The target is a DUF1902 domain-containing protein from Cyanophyceae.

Target sequence: MIKSYSIEAFWDAESGVWVATSEDVPGLATEAETLDTLNNKLRQMIPELLILNGIVAEDYTGSIAIELTTHRQEIIEIVS

Starting minibinder sequence: SRRFSRKAREVLEELARQDDEKSRKRLGIIAMSAVAENPEGYAALERAHERAVSKPIREIARDLLEFVKENAELFSEEELELLEDLFETVIEAQ

In silico complex, binder last:
């Protein structure tokens, strides 16, 4: 089975960015204006953090899975 | 002025409180993500972090803040604002 790590991304309307953190990946903090850019950052950061944290061995050659949950509230005005 | 979000600032402040070997390296990983699409800036910042990483985390942040100010031509204006906010957050953390 491929191990899955849960990542949560929250839209911060004040800053205009998606902010990603994770209880599964200690030390993860990054942000981006789009989910595509955020995902690119996560692909780079998460392996490094997992290895640094001792969760994944440095010589691991398999795959990991990322489960990204996104949270965004949007107020929509009904115009007559 | 570009600033880190509140959630990201909370992670940075916790790193400053822990100030252990892992937290010092995590600071570098977070900082490098701010320049992930800038290969020249990425490489330069990575080398600067490697030179400082054995120091207490606030000293790492001070060294990196000085580095980006002295080498501002390697970074976009948005990248500079974000990196400066990142390092100042660590320096000022309680």
């Amino acid at each position: 089975m491929i191990k899955s790590y849960s990542i949560e991304a929250f839209w911060d309307a004040e800053s205009g960015v998606w902010v990603a953190t994770s209880e599964d990946v200690p030390g993860l903090a990054t942000e981006a204006e789009t989910l595509d850019t955020l995902n690119n950052k996560l692909r780079q950061m998460i392996p490094e953090l997992l290895i640094l944290n001792g969760i994944v061995a440095e010589d691991y050659t398999g795959s990991i899975a990322i489960e990204l949950t996104t949270h965004r509230q949007e107020i929509i005005e009904i115009v007559s | 002025s570009r600033r880190f979000s509140r959630k990201a600032r909370e992670v940075l402040e916790e790193l400053a409180r822990q100030d252990d070997e892992k937290s010092r390296k995590r600071l570098g990983i977070i900082a490098m993500s701010a320049v992930a699409e800038n290969p020249e800036g990425y490489a330069a910042l990575e080398r600067a972090h490697e030179r400082a990483v054995s120091k207490p985390i606030r000293e790492i942040a001070r060294d990196l803040l000085e580095f980006v100010k002295e080498n501002a031509e390697l970074f976009s204006e948005e990248e500079l604002e974000l990196l400066e906010d990142l390092f100042e957050t660590v320096i000022e953390a309680q």

Every structure and outcome described here is computed by a prediction model, and none rests on a binding measurement.

## Leu82 to Tyr

The first mutant changes binder Leu82, in helix 5, to Tyr, and it scores far below the starting design. Leu82 has no consistent contact with the target, yet with tyrosine the model can no longer place the binder reliably. No lost contact of the leucine explains this; the larger ring may instead disturb the binder's own packing. The starting design remains the parent, the best design so far, on which the next edit is made.

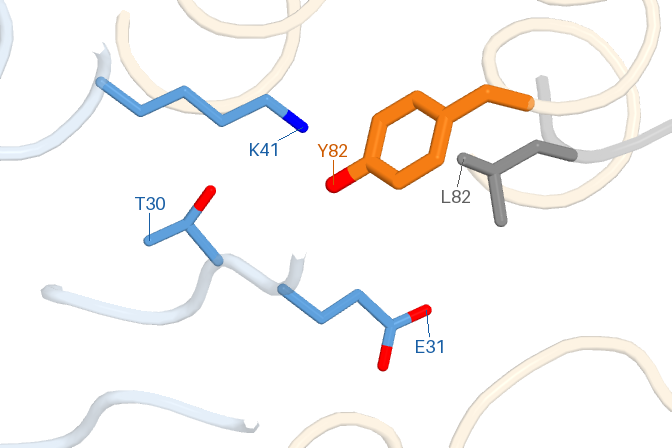
Binder Leu82 to Tyr, with the old side chain in gray, the new one in orange, and target Thr30, Glu31 and Lys41 in blue. The close-ups each come from a single predicted structure, whose polar contacts are dashed; the description keeps to bonds found in a majority of the models.

## Phe4 to Leu

Changing Phe4 to Leu, in the binder's N-terminal loop, gives a mutant that scores above the parent. The phenyl ring lies against target Glu31, a strand residue, whereas leucine only grazes it and target Ser15. Elsewhere, binder Arg6 gains a salt bridge to target Glu14, and binder Ser33 loses its backbone hydrogen bond to target Lys41. A large hydrophobic ring may be an awkward neighbor for a glutamate, so that removing it lets the loop settle. Leu4 is carried forward.

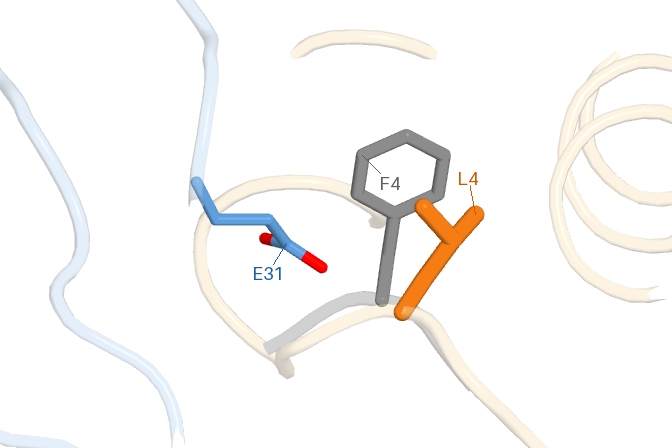
Binder Phe4 to Leu, beside target Glu31.

## Ile29 to Val

With Ile29 changed to Val in helix 2, the binder scores level with the parent. Isoleucine rests on Met45, Glu48 and Leu49 of the target's helical face. Valine, one carbon smaller, keeps the two hydrophobic partners and lets go of the glutamate. Binder Lys22 also meets target Asn53, and binder Ser33 recovers its bond to target Lys41. The hydrophobic contacts seem to be the ones that matter here, and Ile29 stays.

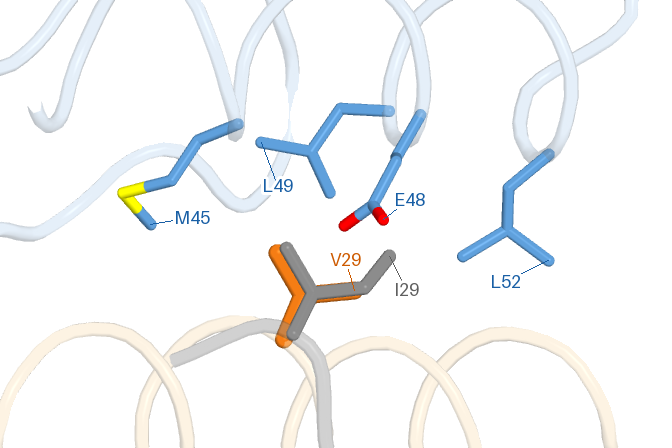
Binder Ile29 to Val, with target Met45, Glu48, Leu49 and Leu52.

## Met32 to Arg

The edit of Met32 to Arg, also in binder helix 2, scores far above the parent. Methionine finds no lasting partner on the target, but arginine forms a salt bridge with target Glu48. Its long, positively charged side chain is well suited to reaching a carboxylate beside a hydrophobic patch.

Other contacts shift too. Binder Lys22 settles against target Leu52, binder Ser33 regains its backbone hydrogen bond to target Lys41, and binder Glu37 bonds to target Thr37, while binder Ile30 eases off target Ala29. The new charge pair is the likeliest cause of the gain, perhaps by steadying the whole helix. Arg32 joins the parent.

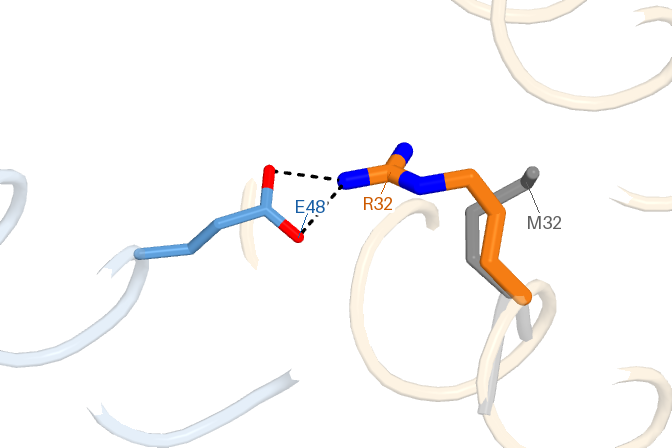
Binder Met32 to Arg, with target Glu48.

## Arg26 to Thr

A mutant taking Arg26 to Thr in binder helix 2 scores above the parent. In the parent this arginine lies only against Gly27, in a target loop, and has no salt bridge to the target. Threonine makes the same contact with a compact, neutral side chain. Binder Ile30 returns to target Ala29, while the bond from binder Ser33 to target Lys41 drops out. The benefit plausibly comes from shedding bulk and charge that the site does not use. Thr26 is kept.

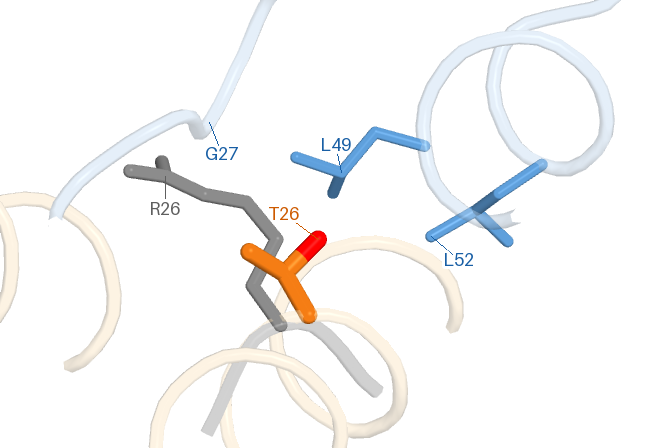
Binder Arg26 to Thr, with target Gly27, Leu49 and Leu52.

## Ala8 to Val

In helix 1, changing Ala8 to Val yields a binder that scores above the parent. Alanine only just reaches target Glu31, whereas valine sits against target Ala29, Thr30 and Glu31, where a loop runs into a strand. Its two added methyl groups appear to fill space that alanine leaves open. Binder Ser33 bonds to target Lys41 again, and binder Ile30 loosens from target Ala29. This mutant becomes the parent.

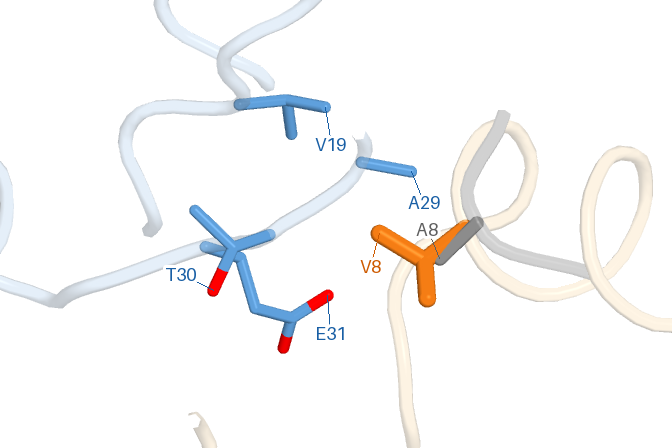
Binder Ala8 to Val, with target Val19, Ala29, Thr30 and Glu31.

## Leu4 to Asn

Binder Leu4 to Asn scores about the same as the parent. Leucine brushes target Ser15 and Glu31, and asparagine brushes only the glutamate. A polar side chain thus stands in for a hydrophobic one of similar size, which suggests that this loop position does not depend on hydrophobic burial. Leu4 is retained.

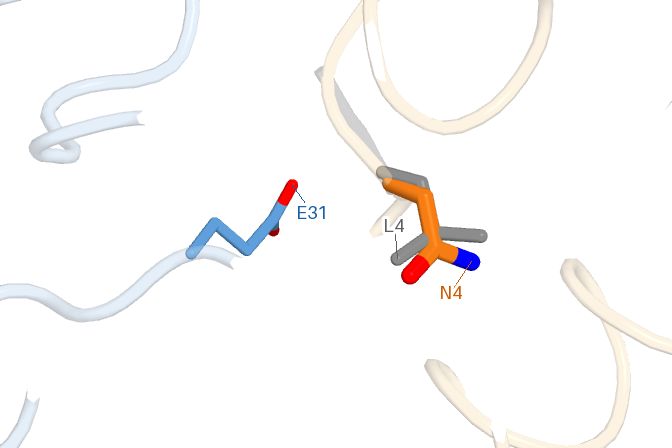
Binder Leu4 to Asn, next to target Glu31.

## Ala36 to Leu

The mutant with Ala36 changed to Leu, in the loop after binder helix 2, scores on a par with the parent. Alanine touches target Lys41 and makes a backbone hydrogen bond to target Gln44. Leucine spreads across target Asn40, Lys41 and Gln44 but lacks that bond. Binder Tyr42 picks up a hydrogen bond to target Gln44, and binder Glu46 is no longer near the like charge of target Glu48, but binder Lys22 parts from target Asn53. Gains and losses may cancel, and the parent keeps Ala36.

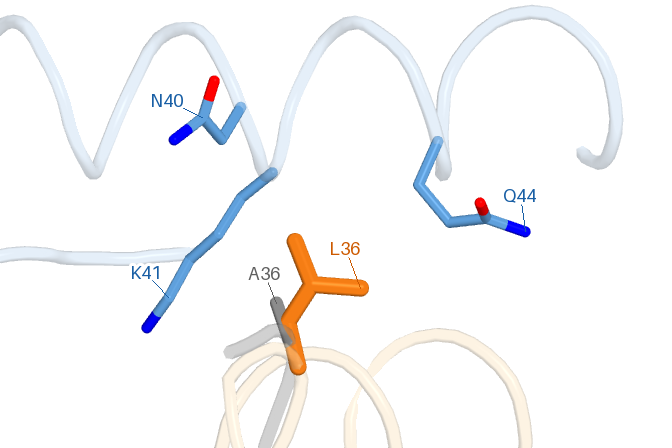
Binder Ala36 to Leu, with target Asn40, Lys41 and Gln44.

## Ser54 to Gly

Changing Ser54 to Gly in a binder loop leaves the score essentially unchanged. Neither residue has a persistent contact with the target, and loops often accommodate the flexibility of glycine. A salt bridge appears between binder Arg6 and target Glu14 without evident benefit. The edit is not kept.

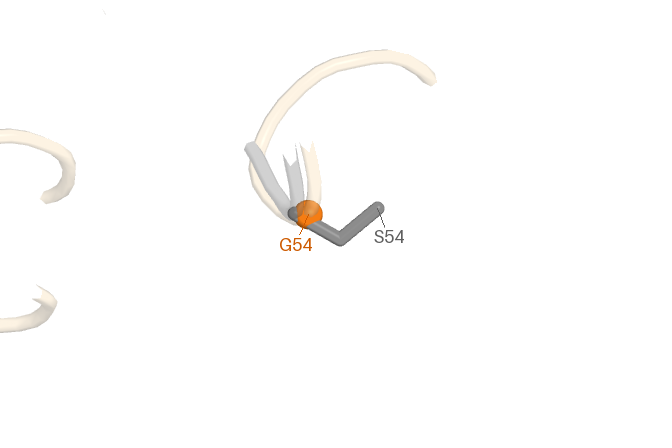
Binder Ser54 to Gly, with no target residue near enough to be drawn.

## Ile30 to Trp

When Ile30 in helix 2 is changed to Trp, the binder scores below the parent. Isoleucine lies in light contact with target Gly27, Ala29 and Met45. The indole hydrogen-bonds to the backbone of that glycine and presses on the other two, and binder Tyr42 gains a bond to target Glu48. However, binder Lys22 loses its hold on target Leu52 and Asn53. The large ring may wedge helix 2 out of position, so that closer contact at one point costs contact farther along. Ile30 stays.

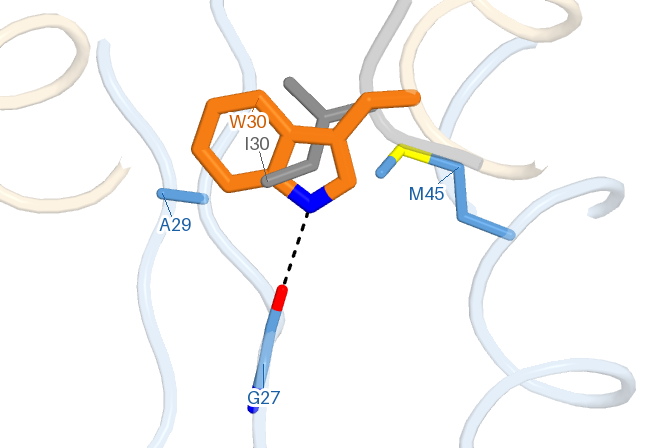
Binder Ile30 to Trp, among target Gly27, Ala29 and Met45.

## Leu4 to His

The edit of binder Leu4 to His scores neither clearly above nor below the parent. The imidazole leans on target Glu31, which leucine merely skims. Binder Arg2 switches its salt bridge from target Glu31 to Glu33, and binder Ser33 adds packing against target Lys41. The loop appears to exchange one acidic partner for another at little cost, and the parent is unchanged.

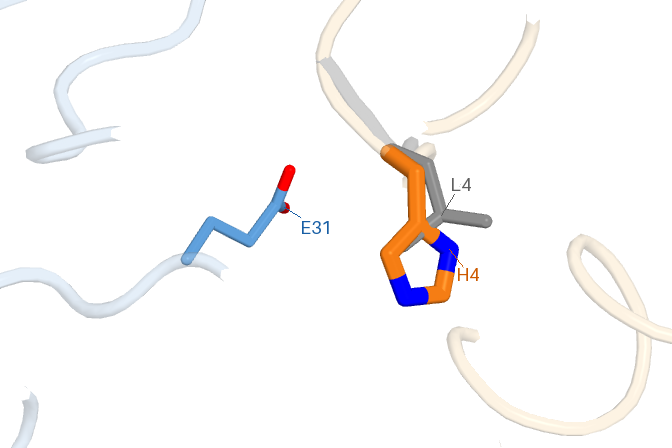
Binder Leu4 to His, alongside target Glu31.

## Glu37 to Trp

Glu37 to Trp, in the loop following binder helix 2, scores much as the parent does. Glutamate lies against target Thr37 and hydrogen-bonds to it, while tryptophan rests on target Asn40 instead. Binder Lys22 also comes away from target Leu52 and Asn53. The ring's packing may compensate, or these contacts may be worth little, in which case their loss cannot alone explain the result with binder Trp30. Glu37 is retained.

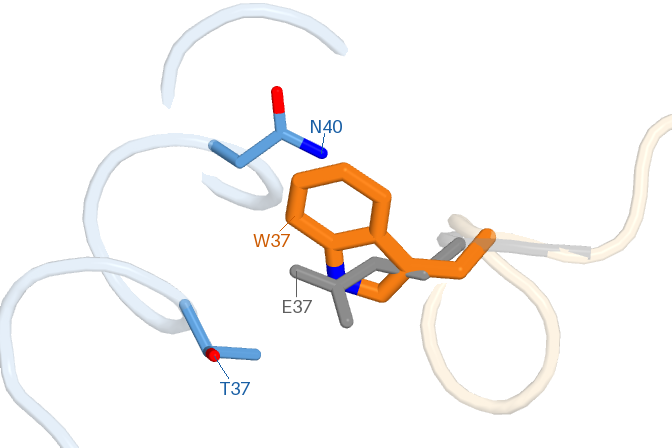
Binder Glu37 to Trp, with target Thr37 and Asn40.

## Tyr42 to His

A change of Tyr42 to His in binder helix 3 scores level with the parent. Tyrosine makes glancing contact with target Gln44 and Glu48, and the smaller histidine only with the glutamine. The position seems too peripheral for the difference between the rings to count. Tyr42 stays.

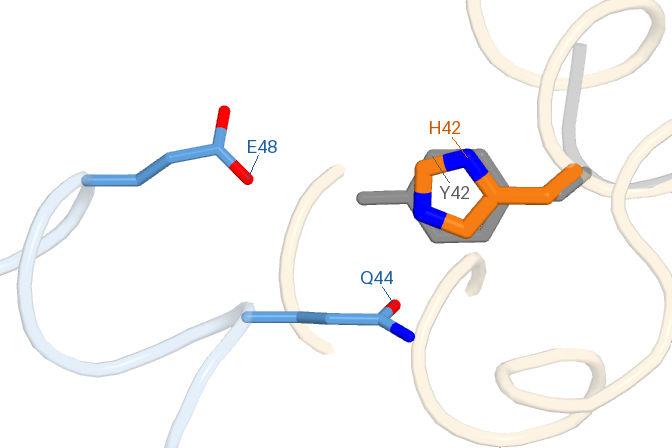
Binder Tyr42 to His, near target Gln44 and Glu48.

## Leu4 to Ile

With Leu4 changed to Ile, the binder scores about even with the parent. Isoleucine keeps the faint contact with target Glu31 and drops the one with target Ser15. Since leucine, asparagine, histidine and isoleucine all fare alike, the earlier gain probably reflects the removal of phenylalanine more than any virtue of leucine. The parent keeps Leu4.

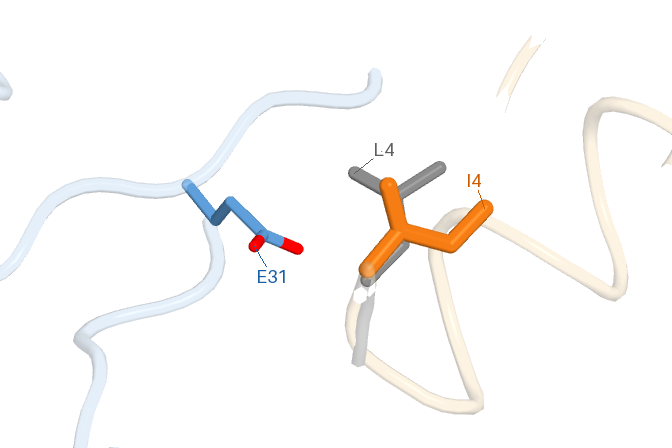
Binder Leu4 to Ile, with target Glu31.

## Ile30 to Arg

Binder Ile30 to Arg scores far below the parent. In place of isoleucine's light contacts with target Gly27, Ala29 and Met45, arginine hydrogen-bonds to the alanine's backbone and lies along the methionine. Target Glu31 loses both its salt bridge with binder Arg2 and a hydrogen bond with binder Ser5, and binder Lys22 loses packing against target Asn53. New bonds from binder Glu37 and Tyr42 to target Asn40 and Gln44, respectively, do not rescue the mutant.

As with tryptophan, the side chain is probably too large, and here it also brings a charge into nonpolar surroundings with no salt bridge to offset it. The edit is discarded.

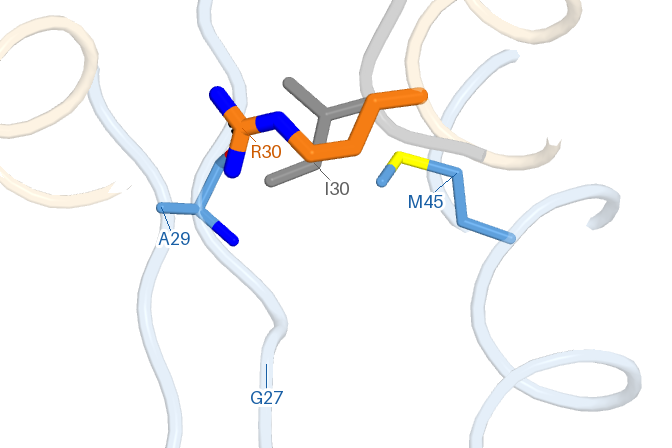
Binder Ile30 to Arg, with target Gly27, Ala29 and Met45.

## Ala36 to Gln

Changing binder Ala36 to Gln gives a mutant that scores similarly to the parent. Glutamine hydrogen-bonds to the backbone of target Asn40 and lies against target Lys41 and Gln44, though without alanine's backbone bond to the latter. Binder Tyr42 gains a bond to target Gln44, while those from binder Lys22 to target Asn53 and binder Glu37 to target Thr37 disappear. Like leucine, glutamine seems only to redistribute contacts, so Ala36 remains.

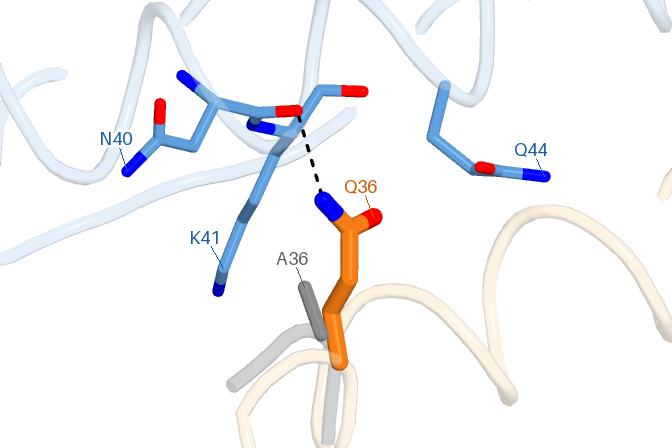
Binder Ala36 to Gln, beside target Asn40, Lys41 and Gln44.

## Ser33 to Leu

The mutant taking Ser33 to Leu in binder helix 2 scores below the parent. Serine links two parts of the target, hydrogen-bonding to Thr30 on the strand while contacting Lys41 and Met45 on the helical face. Leucine keeps the backbone bond to target Lys41 and meets target Gln44 and Met45, but has no hydroxyl to offer the threonine. Binder Ala36 also loses its backbone bond to target Gln44, and binder Lys22 leaves target Asn53. Both the missing hydroxyl and the added bulk may contribute. Ser33 is retained.

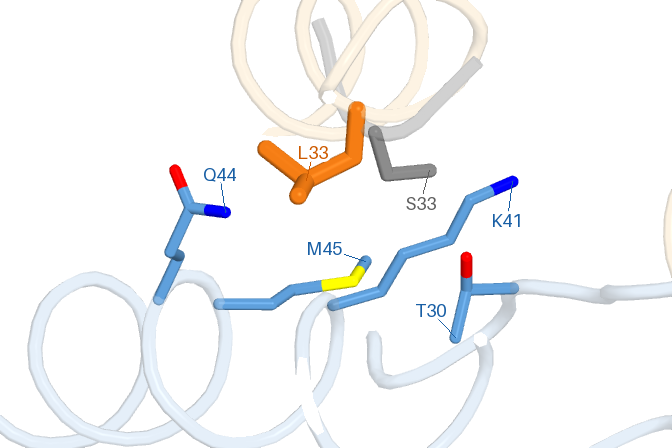
Binder Ser33 to Leu, with target Thr30, Lys41, Gln44 and Met45.

## Lys22 to Arg

Lys22 to Arg, in binder helix 2, scores on a par with the parent. Both side chains lie across target Leu52 and Asn53 and hydrogen-bond to the asparagine. Each offers an aliphatic stem tipped with a hydrogen-bond donor, which presumably makes them interchangeable here. Lys22 stays.

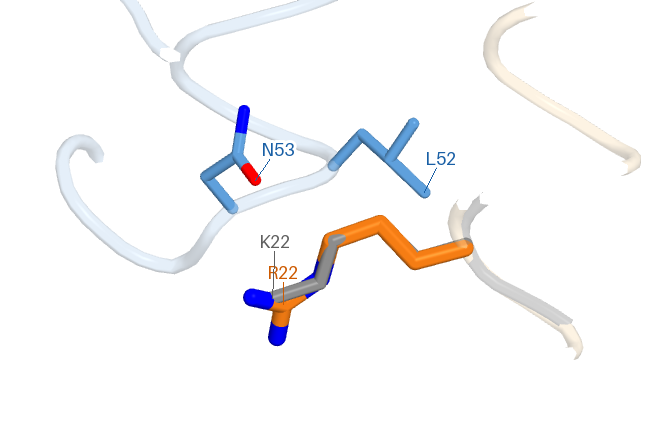
Binder Lys22 to Arg, with target Leu52 and Asn53.

## Lys25 to Thr

After Lys25 in helix 2 is changed to Thr, the binder scores about the same as the parent. Threonine preserves lysine's contact with target Leu52, suggesting that neither length nor charge is needed for it. Binder Lys22 separates from target Asn53 with no apparent penalty. The edit is not carried forward.

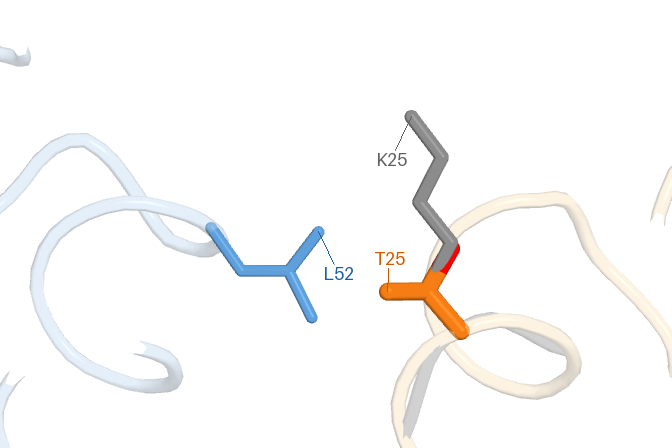
Binder Lys25 to Thr, beside target Leu52.

## What the predictions favor

The best design overall combines Phe4 to Leu, Ala8 to Val, Arg26 to Thr and Met32 to Arg. It scores far above the starting design, and its interface is predicted with confidence.

Final sequence: SRRLSRKVREVLEELARQDDEKSRKTLGIIARSAVAENPEGYAALERAHERAVSKPIREIARDLLEFVKENAELFSEEELELLEDLFETVIEAQ

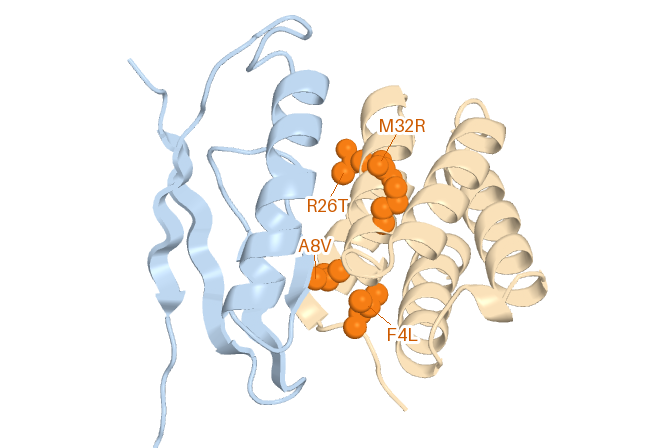
The whole final complex, with the target in pale blue, the binder in pale orange, and side chains that differ from the start as orange spheres.

The predictions favor a binder whose helix 2 lies along the target's helical face. Arginine at binder position 32, paired with target Glu48, brings the largest predicted gain. Position 29 suits a branched hydrophobic residue, isoleucine or valine, against target Met45 and Leu49. At binder position 33, the small, polar serine that bonds to target Thr30 is preferred to leucine, and at position 26 compact threonine is preferred to arginine opposite target Gly27.

A second contact area runs along target Ala29 to Glu31. Valine at binder position 8 covers it better than alanine, while binder Arg2 and Ser5 supply a salt bridge and hydrogen bonds to the glutamate, although neither is tested by an edit. Binder positions 22, 25, 36, 37, 42 and 54 tolerate the substitutions tried but gain nothing from them.

The predictions disfavor phenylalanine at binder position 4, tyrosine in place of binder Leu82, and bulky or positively charged replacements for binder Ile30. At that last position, a moderate hydrophobic side chain in light contact is favored over a larger one, even when the larger one adds a hydrogen bond to the target.